# A nanobody against a Nocardioides acyl carrier protein

The most distinctive residue of this site is the serine of an Asp-Ser-Leu motif, where acyl carrier proteins typically bear their phosphopantetheine arm. The target here was an acyl carrier protein from Nocardioides, and the binder was a nanobody, numbered sequentially. All structures and binding effects below were predicted, not measured.

Target sequence: MTSAPHDDVHADIAELLAQIIEVPVSEITPQARFVEDLAVDSLSLLELVIGIEERFGVVIPDSEVIGLVRVEDATTYVVRAAV

Starting nanobody: QVQLVETGGGLVQAGGSLRLSCVASGGSISTYDVGWFRQAPGKERDFVAGINSNGGRTYYQDSVKGRFTISRDNAKNTVYLQMNSLKPEDTAVYYCKAFTLLSDGGLELIQVWGRGTLVTVSS

That serine, target Ser42, begins a helix amid leucines and acidic residues. Each round mutated the reference, meaning the best nanobody so far.

## 1. Asp33Glu

Asp33, in CDR1, hydrogen-bonded to target Ser42. Scoring Asp33Glu suggested essentially unchanged binding, and the reference stayed. Glutamate kept the bond and packed against target Asp41 and Leu43, but charge repulsion from Asp41 may have offset any gain.

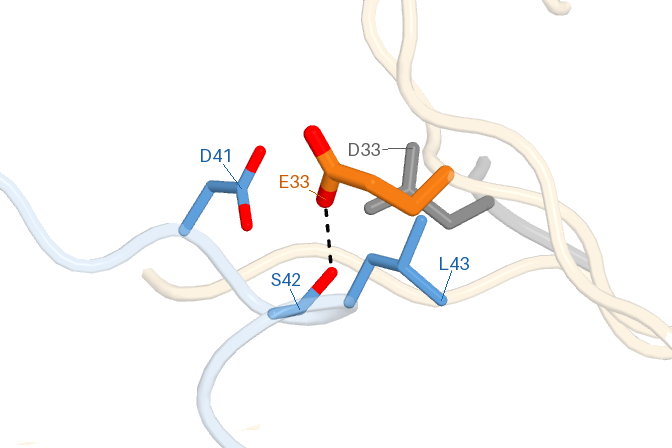
Asp33Glu beside target Asp41, Ser42 and Leu43, with the old side chain gray, the new one orange and target residues blue. In every panel, a dashed line is a polar contact in that particular model; only those that persist from model to model count as bonds in the text.

## 2. Asp33Glu, Ile51Lys, Arg57Ile

Asp33Glu was combined with two CDR2 mutations. Ile51 grazed target Leu43, while Arg57 formed salt bridges to target Asp41 and Glu47, hydrogen-bonded to Ser44 and packed on Leu43. There was reason to expect much weaker binding, and no reliable pose emerged. Losing the salt bridges or burying a lysine could each explain that.

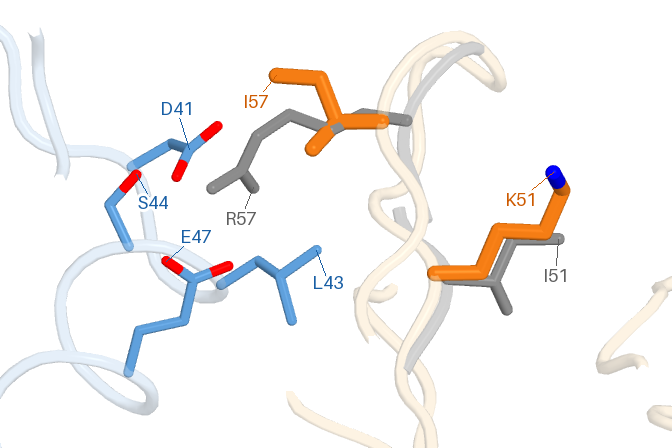
Arg57Ile and Ile51Lys, overlaid on the earlier pose, with target Asp41, Leu43, Ser44 and Glu47.

## 3. Asn54Asp

Asn54, in CDR2, had no persistent target contact. Asn54Asp outperformed the reference in the predictions and was carried forward. Aspartate made no steady contact either, and packing by nanobody Phe37 and Leu109 diminished, so the contacts did not explain the gain.

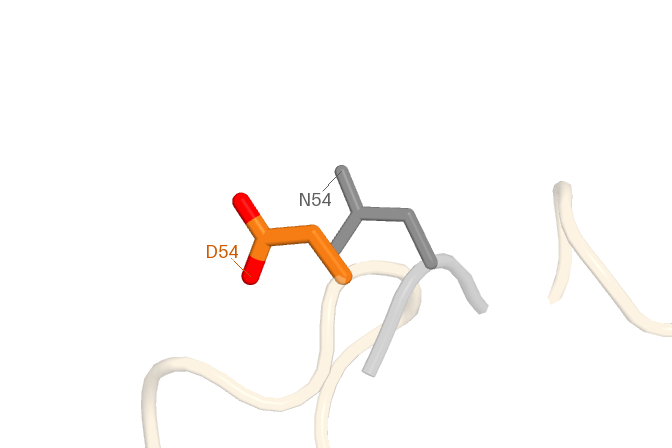
Asn54Asp, with no target residue close enough to draw.

## 4. Asp33His

In the new reference, Asp33 lay near target Asp41 and hydrogen-bonded to both Ser42 and the Leu43 backbone. With Asp33His, binding was predicted to weaken sharply. The complex could not be placed confidently. A carboxylate suits the exposed backbone amides at the start of a helix, and histidine probably could not replace it.

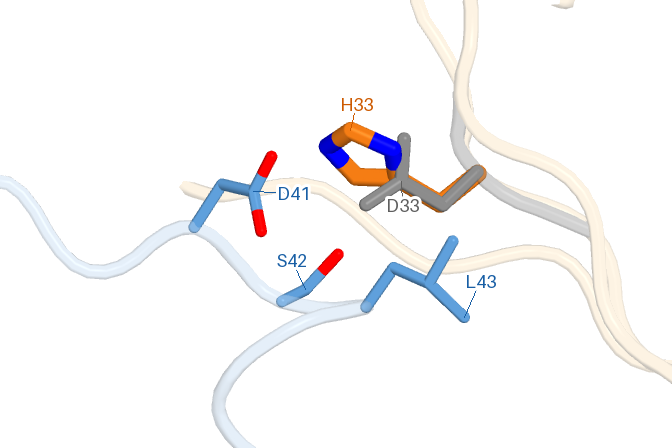
Asp33His, overlaid on the earlier pose, with target Asp41, Ser42 and Leu43.

## 5. Phe99Tyr

Phe99, in CDR3, packed against target Ser42, Leu43 and Leu46, its backbone hydrogen-bonding to the serine. Phe99Tyr seemed highly unfavorable to modelled binding and gave no dependable pose. Perhaps this nonpolar spot could not accommodate the added hydroxyl.

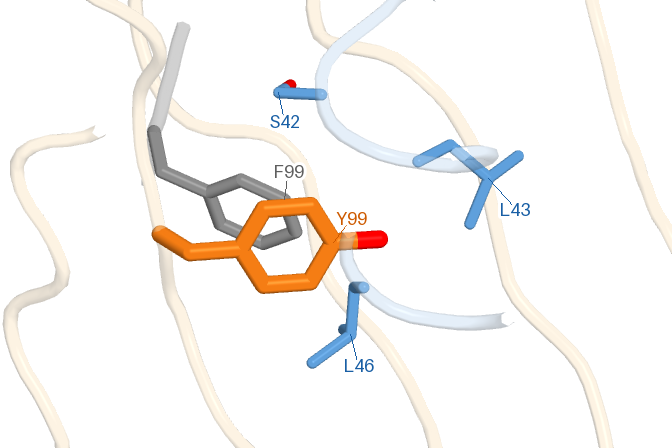
Phe99Tyr with target Ser42, Leu43 and Leu46.

## 6. Asp33Leu

Leucine replaced the aspartate bonded to target Ser42 and the Leu43 backbone. Scoring suggested far poorer binding, with the binding geometry left uncertain. Leucine is close to aspartate in size, but its side chain cannot accept hydrogen bonds, which was the likely cost.

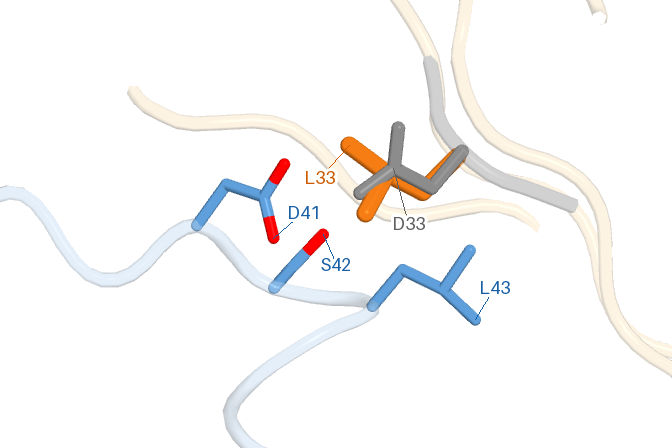
Asp33Leu, overlaid on the earlier pose, with target Asp41, Ser42 and Leu43.

## 7. Gly50Ala, Leu101Phe, Leu102Thr

Gly50, in CDR2, brushed target Leu43. In CDR3, Leu101 packed on target Asp41, Ser42 and Leu45, while Leu102 had no lasting contact. There was reason to expect stronger binding, and all three mutations entered the reference.

Phe101 added target Val35 to the leucine's contacts, Ala50 also brushed Leu46, and Thr102 stayed clear. Nanobody Leu107 reached Val35 too, and Trp113 hydrogen-bonded to target Asp62. Broader hydrophobic coverage may have helped, but no single mutation could be credited.

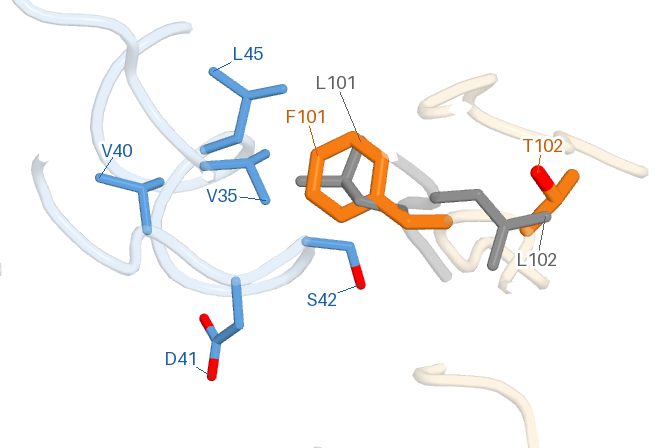
Leu101Phe and Leu102Thr with target Val35, Val40, Asp41, Ser42 and Leu45.

## 8. Tyr59Lys

Tyr59, in CDR2, lay against target Glu47 and Ile50. Tyr59Lys fell far below the reference in predicted binding. Lysine found no stable partner, and nanobody Arg57 lost its bond to target Ser44. The ring probably supplied packing that a flexible chain could not.

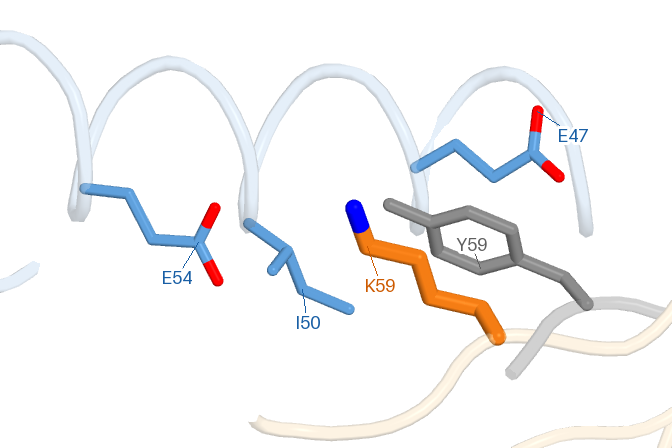
Tyr59Lys with target Glu47, Ile50 and Glu54.

## 9. Tyr59Lys, Phe101Leu, Leu107Lys

Tyr59Lys was joined by mutations at Phe101, which covered target Val35, Asp41, Ser42 and Leu45, and CDR3 Leu107, which touched Val35 and Glu36. Binding was predicted to weaken. Lys59 now formed a salt bridge to target Glu47, but Arg57 again lost its Ser44 bond. Leu101 retained only Asp41 and Ser42, and Lys107 disengaged, so lost packing plausibly outweighed the new charge pair.

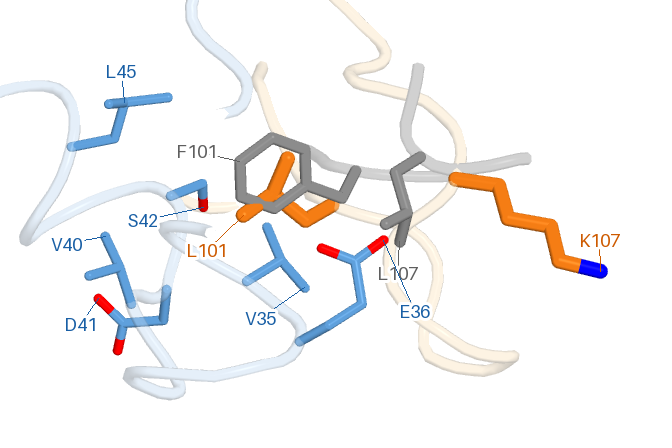
Phe101Leu and Leu107Lys with target Val35, Glu36, Asp41, Ser42 and Leu45.

## 10. Phe99Glu

Phe99 rested on target Ser42, Leu43 and Leu46. Phe99Glu appeared unfavorable to computed binding. Glutamate touched the serine and bonded to it through its backbone, but left both leucines. A charge was probably ill suited to those nonpolar neighbors.

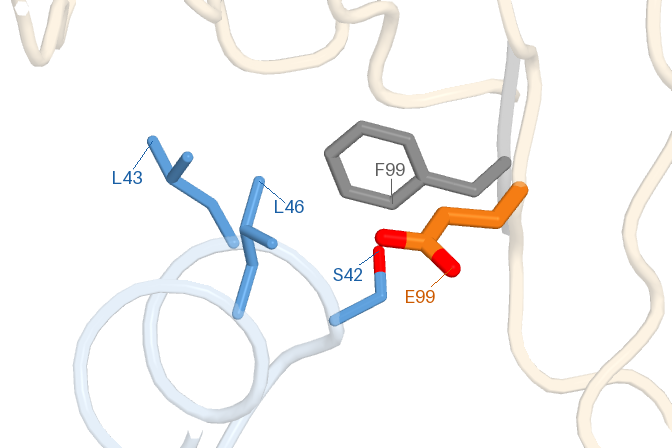
Phe99Glu with target Ser42, Leu43 and Leu46.

## 11. Arg57Tyr, Leu107Phe, Leu109Lys

Arg57 bridged target Asp41 and Glu47, Leu107 touched Val35 and Glu36, and CDR3 Leu109 skimmed Ser42, Val65 and Ile66. Scoring the trio suggested much poorer binding. Tyr57 kept target Leu43 and hydrogen-bonded to Glu47, while Phe107 and Lys109 both packed on Ile66. The missing salt bridges were a likely cause, though not an isolated one.

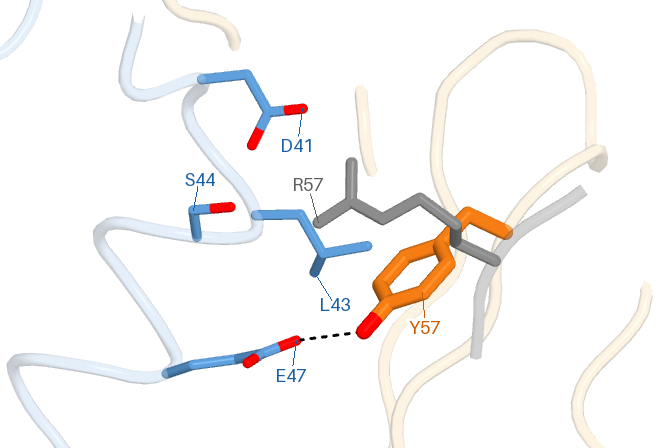
Arg57Tyr with target Asp41, Leu43, Ser44 and Glu47.

## 12. Asp33Leu

Asp33Leu returned in the updated reference, where aspartate still bonded to target Ser42 and the Leu43 backbone. There was reason to expect weaker binding. This time leucine settled against target Ser42, Leu43 and Leu46, but that packing apparently did not repay the hydrogen bonds.

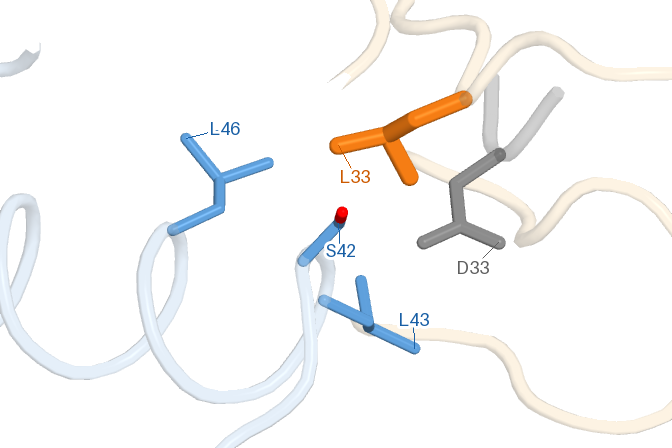
Asp33Leu with target Ser42, Leu43 and Leu46.

## 13. Asp33Leu, Phe99Tyr, Leu107Val

These mutations replaced Asp33 and Phe99, both at target Ser42 and Leu43, and Leu107, beside Val35 and Glu36. The variant underperformed the reference in the predictions. Leu33 packed on target Leu43 and Leu46, Tyr99 merely grazed Asp62, and Val107 shifted to Val65 and Ile66. Positions 33 and 99 had both left the serine, which may account for the decline.

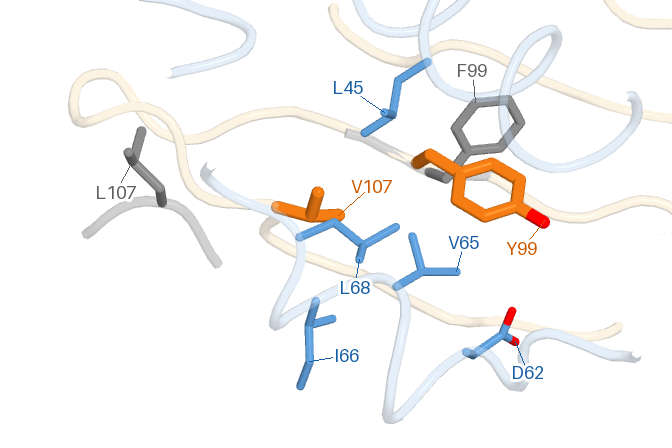
Leu107Val and Phe99Tyr, with the old binder overlaid on the new pose, near target Leu45, Asp62, Val65 and Ile66.

## 14. Phe99Leu

Leucine replaced the ring lying on target Ser42, Leu43 and Leu46. Binding was predicted to strengthen, and Phe99Leu joined the reference. Leu99 showed only a backbone hydrogen bond to Ser42, while nanobody Gln111 gained one to the target Asp62 backbone. A smaller, still nonpolar side chain may have let CDR3 seat better, although the contacts alone did not establish this.

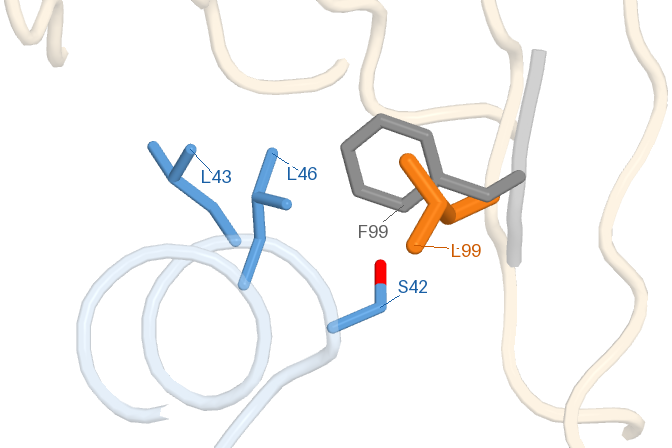
Phe99Leu with target Ser42, Leu43 and Leu46.

## 15. Ile51Val

Ile51 made only glancing contact with target Leu43. Ile51Val seemed inconsequential for predicted binding and was not kept. Valine grazed the same residue, suggesting that the missing carbon mattered little.

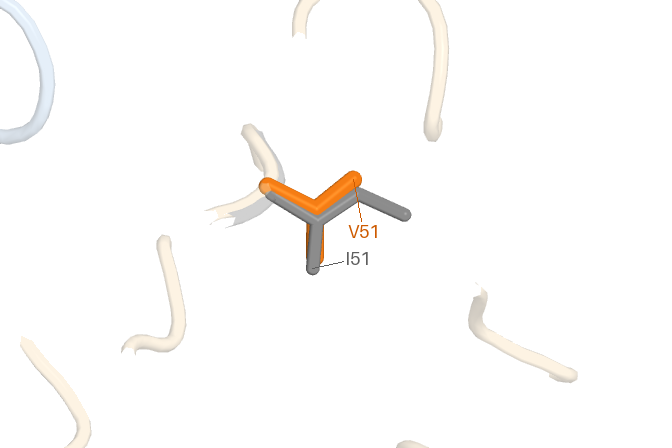
Ile51Val, with no target residue near enough to show.

## 16. Ala50Gly, Leu99Phe, Thr102Lys

Ala50 brushed target Leu43 and Leu46, the Leu99 backbone bonded to Ser42, and Thr102 had no steady contact. Scoring suggested far poorer binding. Phe99 regained its packing, Gly50 brushed only Leu43, Lys102 stayed clear, and nanobody Gln111 lost its bond to the target Asp62 backbone. Reversing round 14 probably contributed, but the other mutations may have too.

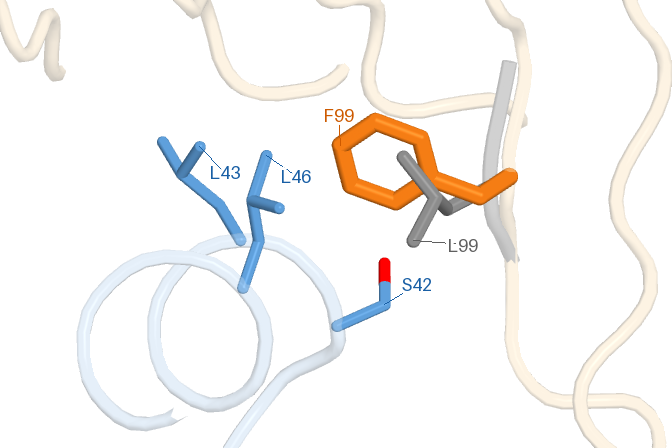
Leu99Phe with target Ser42, Leu43 and Leu46.

## 17. Ile51Phe

Phenylalanine replaced the isoleucine at the fringe of target Leu43. There was reason to expect much weaker binding. The contact remained marginal and offered no explanation. This position usually faces into the nanobody, so a ring may have disturbed CDR2.

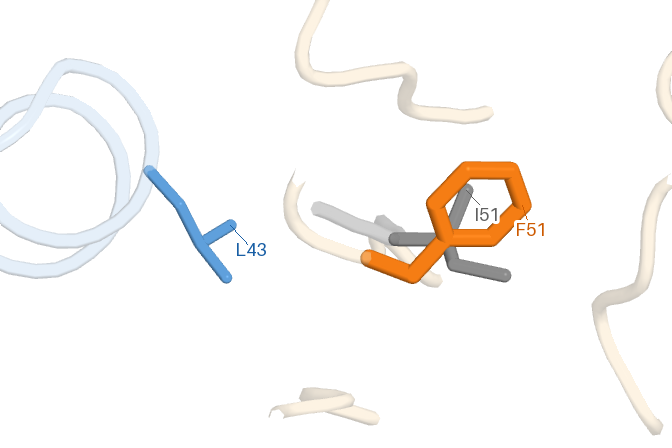
Ile51Phe with target Leu43.

## What the target wants

The best design came from round 14 and carried Gly50Ala, Asn54Asp, Phe99Leu, Leu101Phe and Leu102Thr. It had a confidently modelled interface and far better predicted binding than the start.

Final nanobody: QVQLVETGGGLVQAGGSLRLSCVASGGSISTYDVGWFRQAPGKERDFVAAINSDGGRTYYQDSVKGRFTISRDNAKNTVYLQMNSLKPEDTAVYYCKALTFTSDGGLELIQVWGRGTLVTVSS

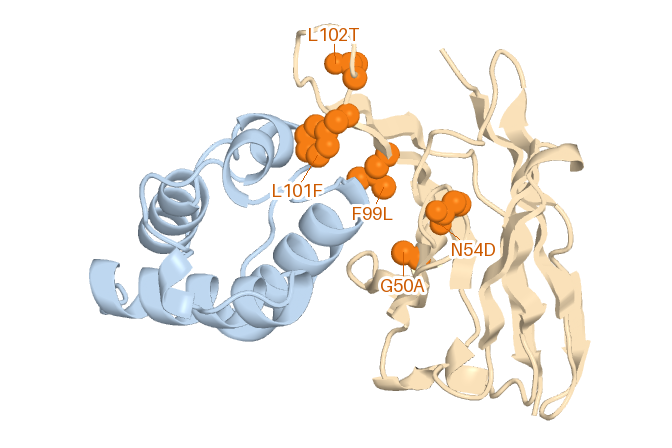
The final complex, with the target pale blue, the nanobody pale orange and the mutated side chains as orange spheres.

The predictions favored a carboxylate at nanobody position 33 for target Ser42 and the Leu43 backbone, leucine at 99, and tyrosine at 59 against target Glu47. They also favored Arg57 bridging target Asp41 and Glu47, and Phe101 and Leu107 covering Val35, though these were only changed in combinations. Nanobody Lys97, Gln111 and Trp113 held target Asp62, while Phe37 and Phe47 covered target Leu46 and Ile50; none of those five was varied. Asp54 helped for unexplained reasons.

The predictions argued against histidine or leucine at 33, tyrosine or glutamate at 99, and phenylalanine at 51, where isoleucine or valine sufficed. Although the target is acidic, no variant that introduced a lysine improved predicted binding.